A minibinder against a MarR family transcriptional regulator

The binder covered a mostly helical, arginine-rich surface of a MarR family DNA-binding transcriptional regulator from Actinomycetes, together with a short loop between two of the helices.

Target sequence: MAEEPTGELGDLLMRVARTQRRRWRESLAPWDLSPHQARALRVVSEHDGVRLSDLAEALHIAPRSATEVADGLQERGLVERTPDPGDRRAVLLRPTDEGRRVRAEVGRARAADNEALLARLSADDRATLTRLLTALLD

Starting binder, 90 residues: PEPFFEFMVLDFIDDLIEELGVEDEEIESAMYREMMAFFYEKYAELDELREEYPDEDDFLAAYSDREKELRAAAKEYFSERFARALEERR

Structure prediction before any mutation:
């Protein structure tokens, strides 16, 4: 039996989001990265030097969880800790050369994954969907 | 404005879905709905530790310890709950 129209739309939104996340998790397998690790690498790469507290804020996680994420990326050779030139007691996270390459490859995979998901929609439908979703995030 | 939920909570749920081999859409939806509601409430409770621990370092240490305990307890409870739900579908 059909649900109420508002509830059905909410369920559809959640199903699409989960589908996108599942596809994303699968596409990260070549790099053995989880979605949150890939996001963390992107944040570190975009700022070229970020404190652990800034990473925690960007990911909306507890500071010690951010330490664990950074440690995992460092163990994999994707990020490194360097002294903060403005505060010698603090350290900054920076991408390594391998981290920059992996982030770029992951970015291209993300773009391809998003295009594959949206391939069923016409350009007009994509524009409409973008407008409607943007309105909801306003 | 940023994701309403903790980013790590979504990965925790997805990891559990994979571990249990959940392919049933109704069970998957229930996992997200129930686990997100549970963690939303519990993270709000963790934030209240600020009132018990005025010192920031003490607060962060307590928060981290409680968060680890919370995740371990949640893992055990939700694994049993949804493994049972999967069996009942058989």
């Amino acid at each position: 039996m059909a649900e109420e129209p508002t509830g059905e739309l909410g369920d559809l939104l959640m199903r699409v989001a989960r589908t996108q996340r599942r596809r994303w998790r699968e596409s990260l397998a070549p790099w053995d990265l989880s979605p949150h690790q890939a996001r963390a690498l992107r944040v570190v790469s975009e700022h070229d030097g970020v404190r652990l507290s800034d990473l925690a804020e960007a990911l909306h996680i507890a500071p010690r969880s951010a330490t664990e994420v950074a440690d995992g990326l460092q163990e994999r050779g994707l990020v490194e800790r360097t002294p903060d030139p403005g505060d010698r007691r603090a350290v900054l996270l920076r991408p390594t050369d391998e981290g920059r390459r992996v982030r770029a490859e992951v970015g291209r995979a993300r773009a391809a994954d998003n295009e594959a998901l949206l391939a069923r929609l016409s350009a007009d439908d994509r524009a409409t969907l973008t407008r409607l979703l943007t309105a909801l995030l306003d | 404005p940023e994701p309403f939920f903790e980013f790590m909570v979504l990965d925790f749920i997805d990891d559990l879905i994979e571990e249990l081999g959940v392919e049933d859409e109704e069970i998957e939806s229930a996992m997200y709905r129930e686990m997100m509601a549970f963690f939303y409430e519990k993270y709000a409770e963790l934030d209240e530790l600020r009132e018990e621990y005025p010192d920031e370092d003490d607060f962060l240490a307590a928060y981290s310890d409680r968060e680890k305990e919370l995740r371990a307890a949640a893992k055990e409870y939700f694994s049993e709950r949804f493994a049972r739900a999967l069996e009942e579908r058989r």

The binder's first helix lay against target Arg21, Arg25, His36 and Arg39, its second against Arg15 and Arg18, and its third against Ala62 through Ser65. All structures were computed, and every outcome came from a predicted score for the interface, not from a measurement. Each trial made one or two swaps in the parent, the best binder up to that point.

Trial 1. Binder Glu25, which formed a salt bridge with target Arg15, was swapped to Tyr, and Ser64, which rested against target Arg64, to Glu. The variant was inferior by the score and was set aside. It could not be placed reliably on the target, so no contacts explained which swap was responsible.

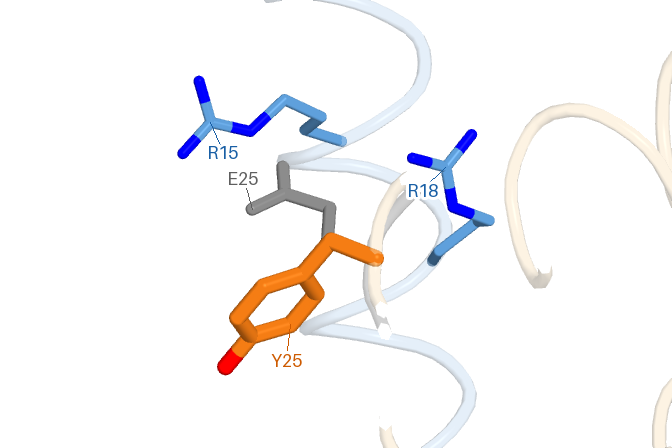
Glu25 to Tyr near target Arg15 and Arg18, overlaid on the parent's pose, with the old side chain gray, the new one orange and target residues blue. Each close-up shows one of several predicted models, with close polar atoms joined by dashes; the text goes by what most predictions agree on, which may be fewer bonds.

Trial 2. In the first helix, Phe7 went to Leu and Asp11 to Phe. Phe7 had leaned on target Arg39, while Asp11 had made hydrogen bonds to target His36, including its backbone. By the score, the result was inferior. No dependable pose emerged, though a bulky ring may have suited the polar surroundings of binder Asp11 poorly.

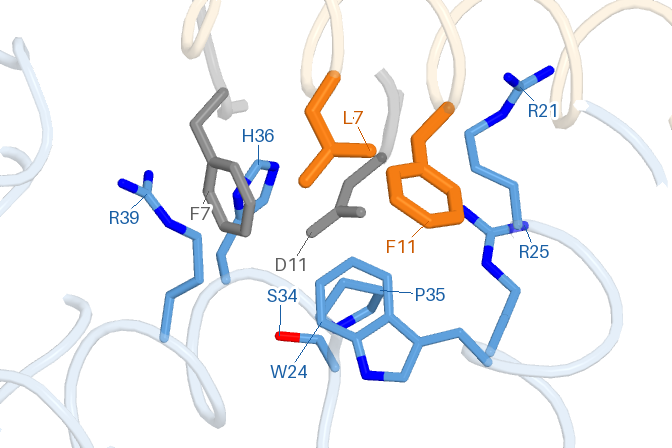
Phe7 to Leu and Asp11 to Phe, with target residues including Arg21, His36 and Arg39.

Trial 3. Glu25 to Arg replaced the partner of target Arg15, and Leu60 to Ala shortened a side chain that touched target Pro63. This pair was inferior by the score. The binding geometry was uncertain, leaving charge repulsion and lost nonpolar contact as possible causes.

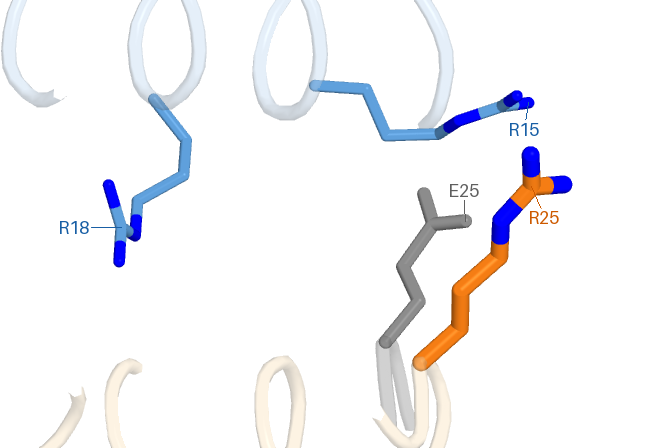
Glu25 to Arg beside target Arg15 and Arg18.

Trial 4. Binder Asp14, which paired with target Arg21 and lay against Arg25, became Ile, and Glu18, which paired with target Arg25, became Asp. The variant proved inferior by the score, and the starting design remained the parent. No clear pose was found; removing one acid and shortening another plausibly left those arginines less well matched.

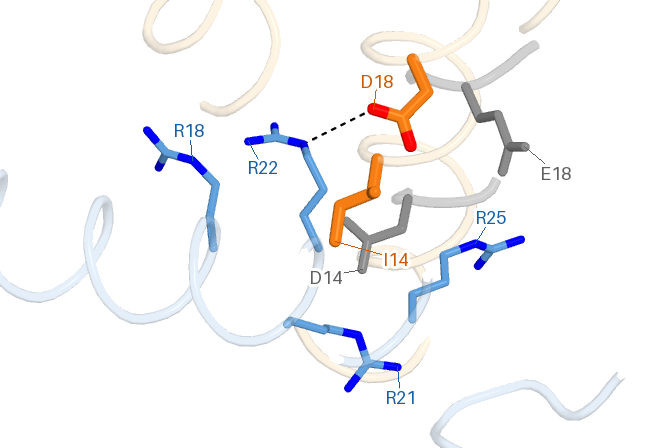
Asp14 to Ile and Glu18 to Asp among target Arg18, Arg21, Arg22 and Arg25.

Trial 5. Pro3, in the binder's N-terminal loop, went to Phe, and Ala61, in its third helix, to Asp. They had only grazed target His60 and Arg64, respectively. The variant was far superior by the score and became the parent. Phe3 covered target Ile61, Ala62 and Pro63, and Asp61 made a salt bridge with target Arg64. Binder Phe5 also settled against target Arg39, Leu59 and Ile61, while binder Glu28 lost its bridge to target Arg18. Covering a nonpolar patch probably helped, although the new charge pair may have contributed.

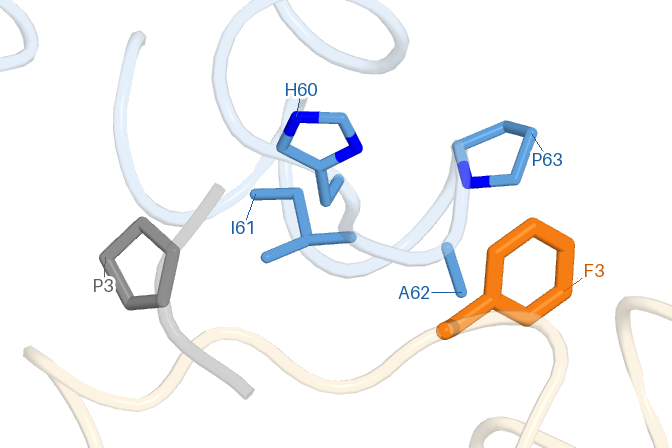
Pro3 to Phe at target His60 through Pro63, with the old binder overlaid on the new pose.

Trial 6. Tyr32 to Met replaced a ring lying against target Arg18, and Lys68 to Arg altered the salt-bridge partner of target Glu68. The outcome was inferior by the score. Both new side chains made only glancing contact, and binder Asp11 no longer packed against target His36. Either swap could have accounted for the decline.

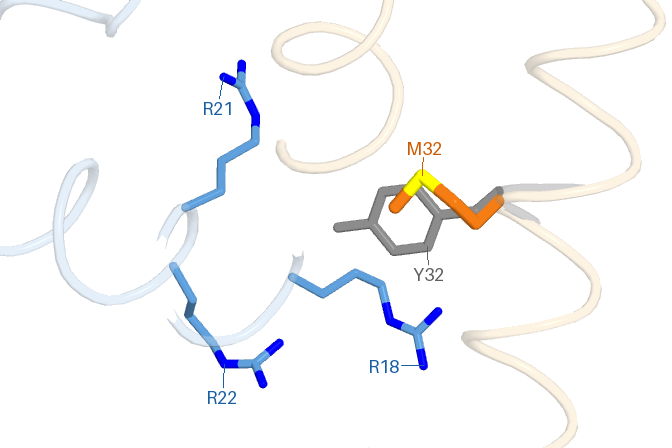
Tyr32 to Met near target Arg18, Arg21 and Arg22.

Trial 7. Binder Phe3, which covered target Ile61 through Pro63, was swapped alone to Gln. By the score, this was far inferior. Gln3 merely brushed target His60, and binder Phe5 lost the contacts gained in trial 5, although binder Glu28 recovered its bridge to target Arg18. This isolated position 3 and suggested that its ring anchored the surrounding loop in a way a flexible polar amide could not.

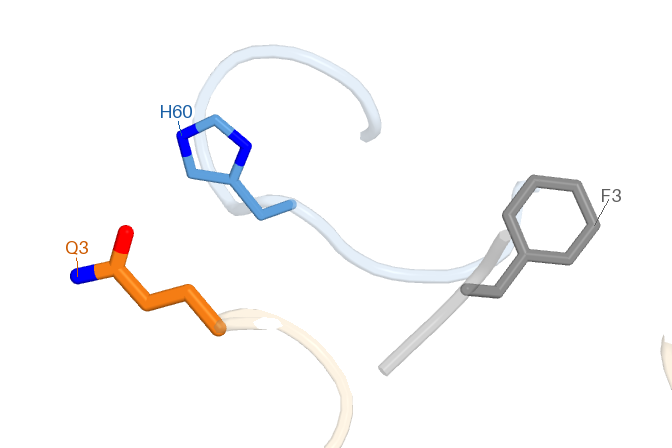
Phe3 to Gln near target His60, with the old binder overlaid on the new pose.

Trial 8. Phe5 went to Ser and Asp61 to Trp. Phe5 had touched target His36, Arg39, Leu59 and Ile61, and Asp61 had paired with target Arg64. The variant was superior by the score, and both swaps were carried forward. Trp61 lay against Arg64, whereas Ser5 only skimmed the target. A broad indole ring can pack well against arginine, and serine may have eased crowding in the loop, but their effects were not separated.

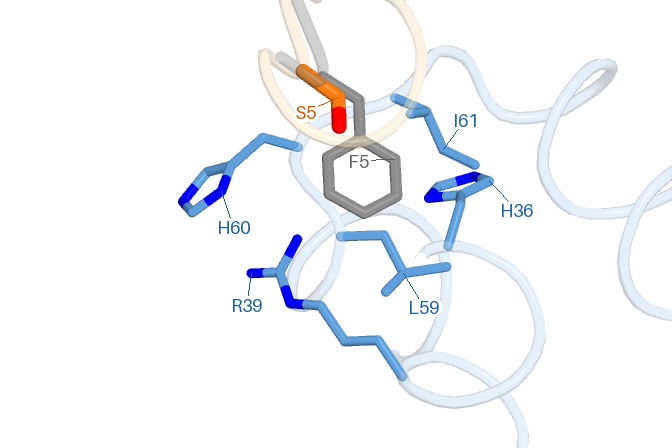
Phe5 to Ser facing target His36, Arg39 and Leu59 through Ile61.

Trial 9. Binder Asp15, salt-bridged to target Arg25, was changed to Lys, and Tyr32, resting on target Arg18, to Arg. The result was far inferior by the score. There was no trustworthy pose, but adding two positive side chains opposite arginines probably caused repulsion.

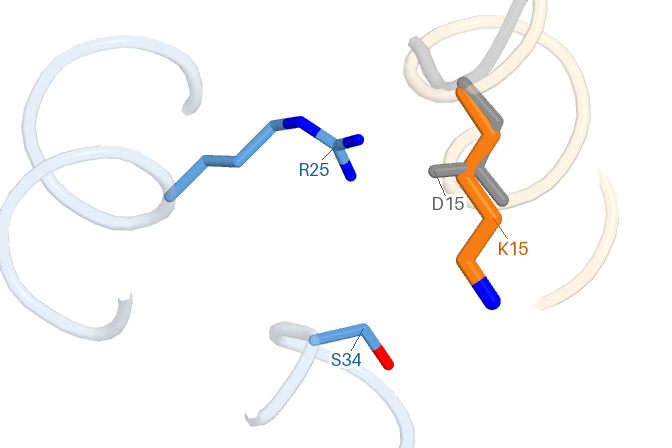
Asp15 to Lys near target Arg25 and Ser34, overlaid on the parent's pose.

Trial 10. Phe4 to Ile changed a residue whose backbone was hydrogen-bonded to that of target His60, and Asp15 to Gln neutralized a partner of target Arg25. This variant was inferior by the score. Both new residues scarcely reached those partners, and binder Asp11 lost its links to target Arg21 and Ser34. A new hydrogen bond from binder Tyr32 to Arg21 apparently did not compensate.

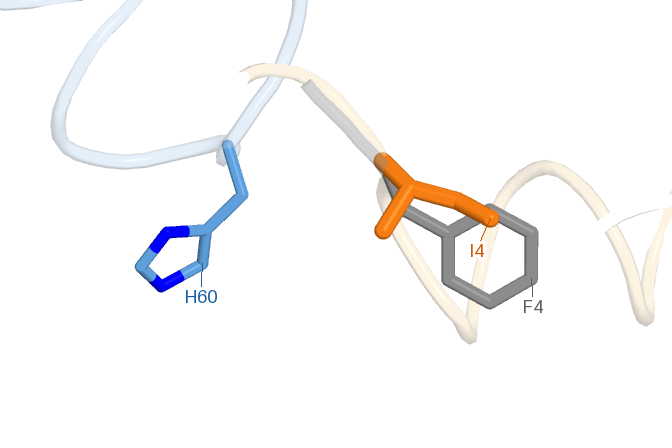
Phe4 to Ile beside target His60.

Trial 11. Binder Met8, which lay against target His36, became Arg, and Ser29, then in faint contact with target Arg18, became Asp. The variant was about level by the score, so the parent stayed. Arg8 touched target His36 and Ile61, and Asp29 formed a salt bridge with Arg18, while binder Asp11 lost its packing against His36. The added contacts brought no evident net benefit.

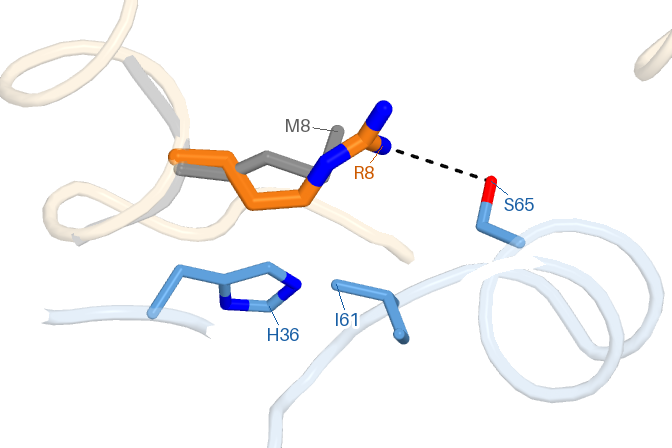
Met8 to Arg with target His36, Ile61 and Ser65.

Trial 12. Phe3 to Met and Tyr32 to Pro replaced the rings lying on target Ile61 through Pro63 and on target Arg18, respectively. By the score, the pair was far inferior. The complex could not be modelled with confidence. Loss of the loop's aromatic anchor, distortion of the second helix by proline, or both were likely causes.

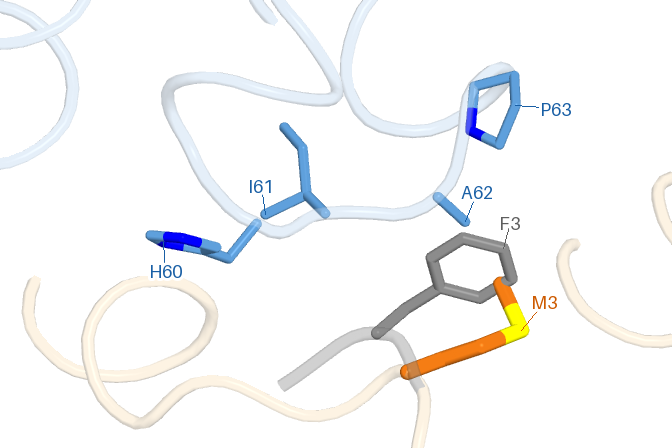
Phe3 to Met at target His60 through Pro63, overlaid on the parent's pose.

Trial 13. Asp14 went to Ala and Glu25 to Asn. Asp14 had bridged to target Arg21 and touched Arg25, and Glu25 had bridged to target Arg15. The variant was far inferior by the score and had no reliable pose. As in trial 4, losing the acid at position 14 may have mattered, but that loss was not isolated.

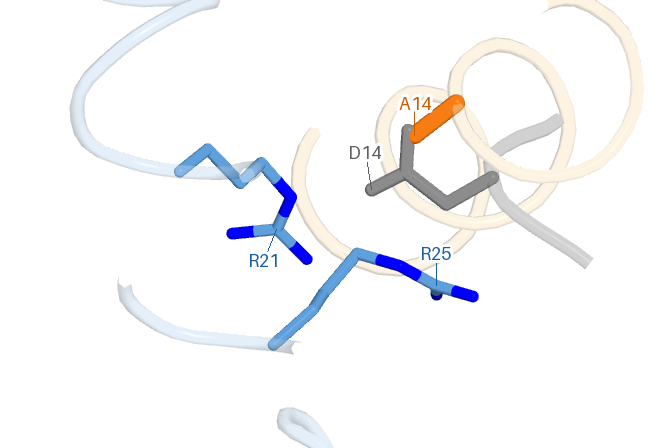
Asp14 to Ala near target Arg21 and Arg25.

Trial 14. The only swap was Phe7 to Asp. Its ring had rested on target Arg39, and its backbone had hydrogen-bonded to target Arg21. Superior by the score, this variant became the parent. Asp7 kept the contact with Arg39 and added a salt bridge to it. Binder Ser5 gained hydrogen bonds to the backbone of target Leu59 and His60, while binder Asp11 lost links to target Arg21, Ser34 and His36. An acid seemingly complemented Arg39 better than a nonpolar side chain did.

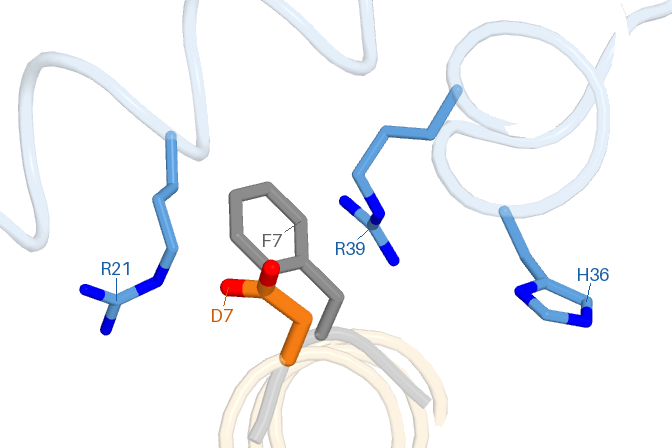
Phe7 to Asp among target Arg21, His36 and Arg39.

Trial 15. Binder Met8, next to target His36, was swapped to Tyr, and Glu25, which packed and paired with target Arg15, to Pro. The score was essentially unchanged, and the parent was retained. Tyr8 still touched His36, but Pro25 made no lasting contact with the target. The Arg15 bridge therefore appeared dispensable here, unless Tyr8 offset its loss.

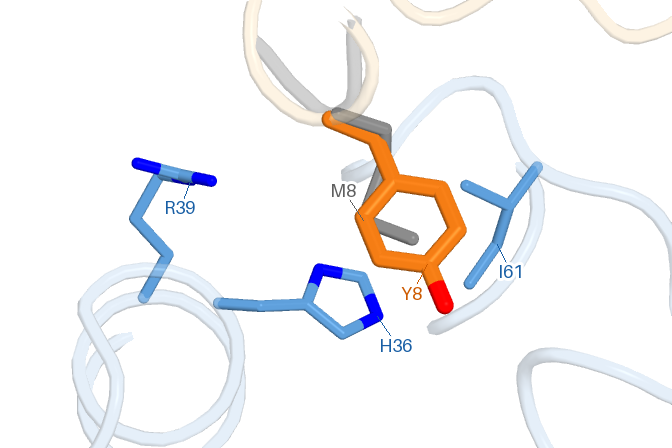
Met8 to Tyr with target His36, Arg39 and Ile61.

Trial 16. Phe3 to Tyr added a hydroxyl to the ring covering target Ile61 through Pro63, and Met8 to Leu changed the neighbor of target His36. The variant was superior by the score and took over as parent. Both residues kept those contacts, and binder Asp11 gained packing against target Pro35. A subtly better fit was plausible, but the contacts did not show which swap supplied it.

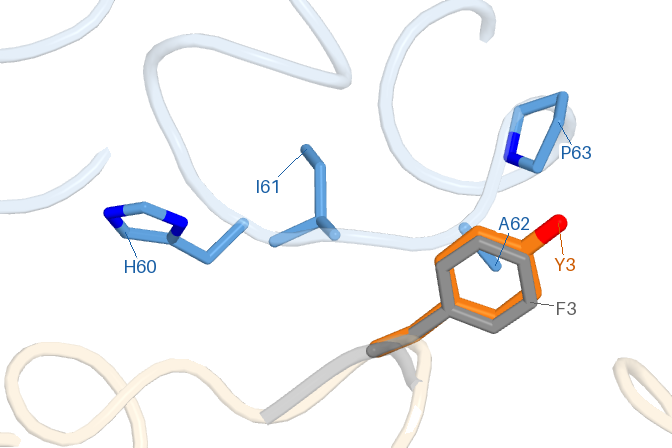
Phe3 to Tyr at target His60 through Pro63.

Trial 17. Binder Trp61 went to Glu and Ser64 to Asp; both had lain against target Arg64. The result was inferior by the score and was not kept. Both acids touched Arg64 without forming a salt bridge, and Asp64 sat close to target Glu68. Repulsion there may have contributed, as may binder Ser5's loss of contacts with target Leu59 and His60.

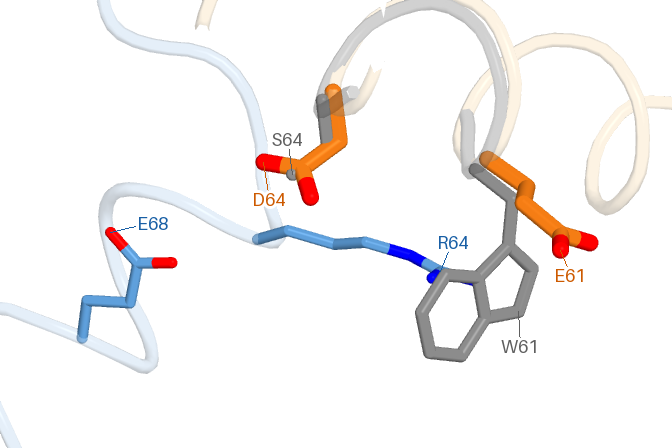
Trp61 to Glu and Ser64 to Asp beside target Arg64 and Glu68.

The best design was the variant from trial 16, which was far superior to the start by the score and had a confidently predicted interface. It carried Pro3 to Tyr, Phe5 to Ser, Phe7 to Asp, Met8 to Leu and Ala61 to Trp.

Final binder: PEYFSEDLVLDFIDDLIEELGVEDEEIESAMYREMMAFFYEKYAELDELREEYPDEDDFLWAYSDREKELRAAAKEYFSERFARALEERR

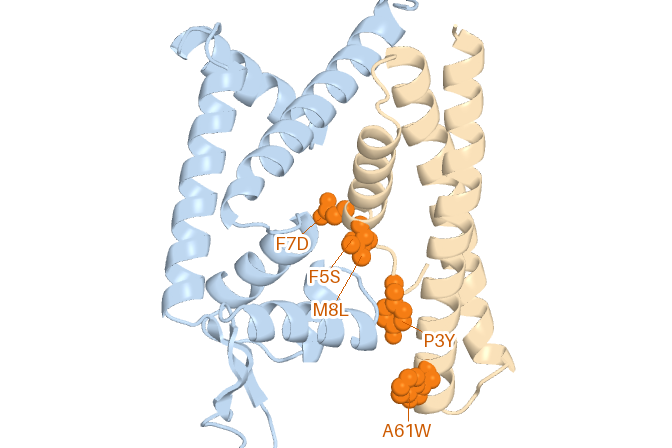
The final complex, with the target pale blue, the binder pale orange and side chains that differ from the start as orange spheres.

Against this target, the predictions favored an aromatic ring at binder position 3, over target Ile61, Ala62 and Pro63, and an acid at position 7, opposite target Arg39. Single swaps supported both choices. Paired swaps gave less direct support for acids at binder positions 11, 14, 15 and 18, facing target Arg21, Arg25 and Arg39, and for Tyr32 and Trp61 against target Arg18 and Arg64. The favored binder loop had a small Ser5 and made hydrogen bonds to the backbone of target Leu59 and His60. Binder position 8 accepted several sizable side chains, and position 25 did not always need an acid.

The predictions argued most clearly against replacing the ring at position 3 with a polar amide. With less certainty about individual swaps, they also disfavored removing the first helix's acids, placing positive charges opposite target Arg18 and Arg25, and putting proline at position 32. Although the surface was rich in arginine, acids were not favored everywhere: both variants with one at binder position 64, near target Glu68, were inferior by the score.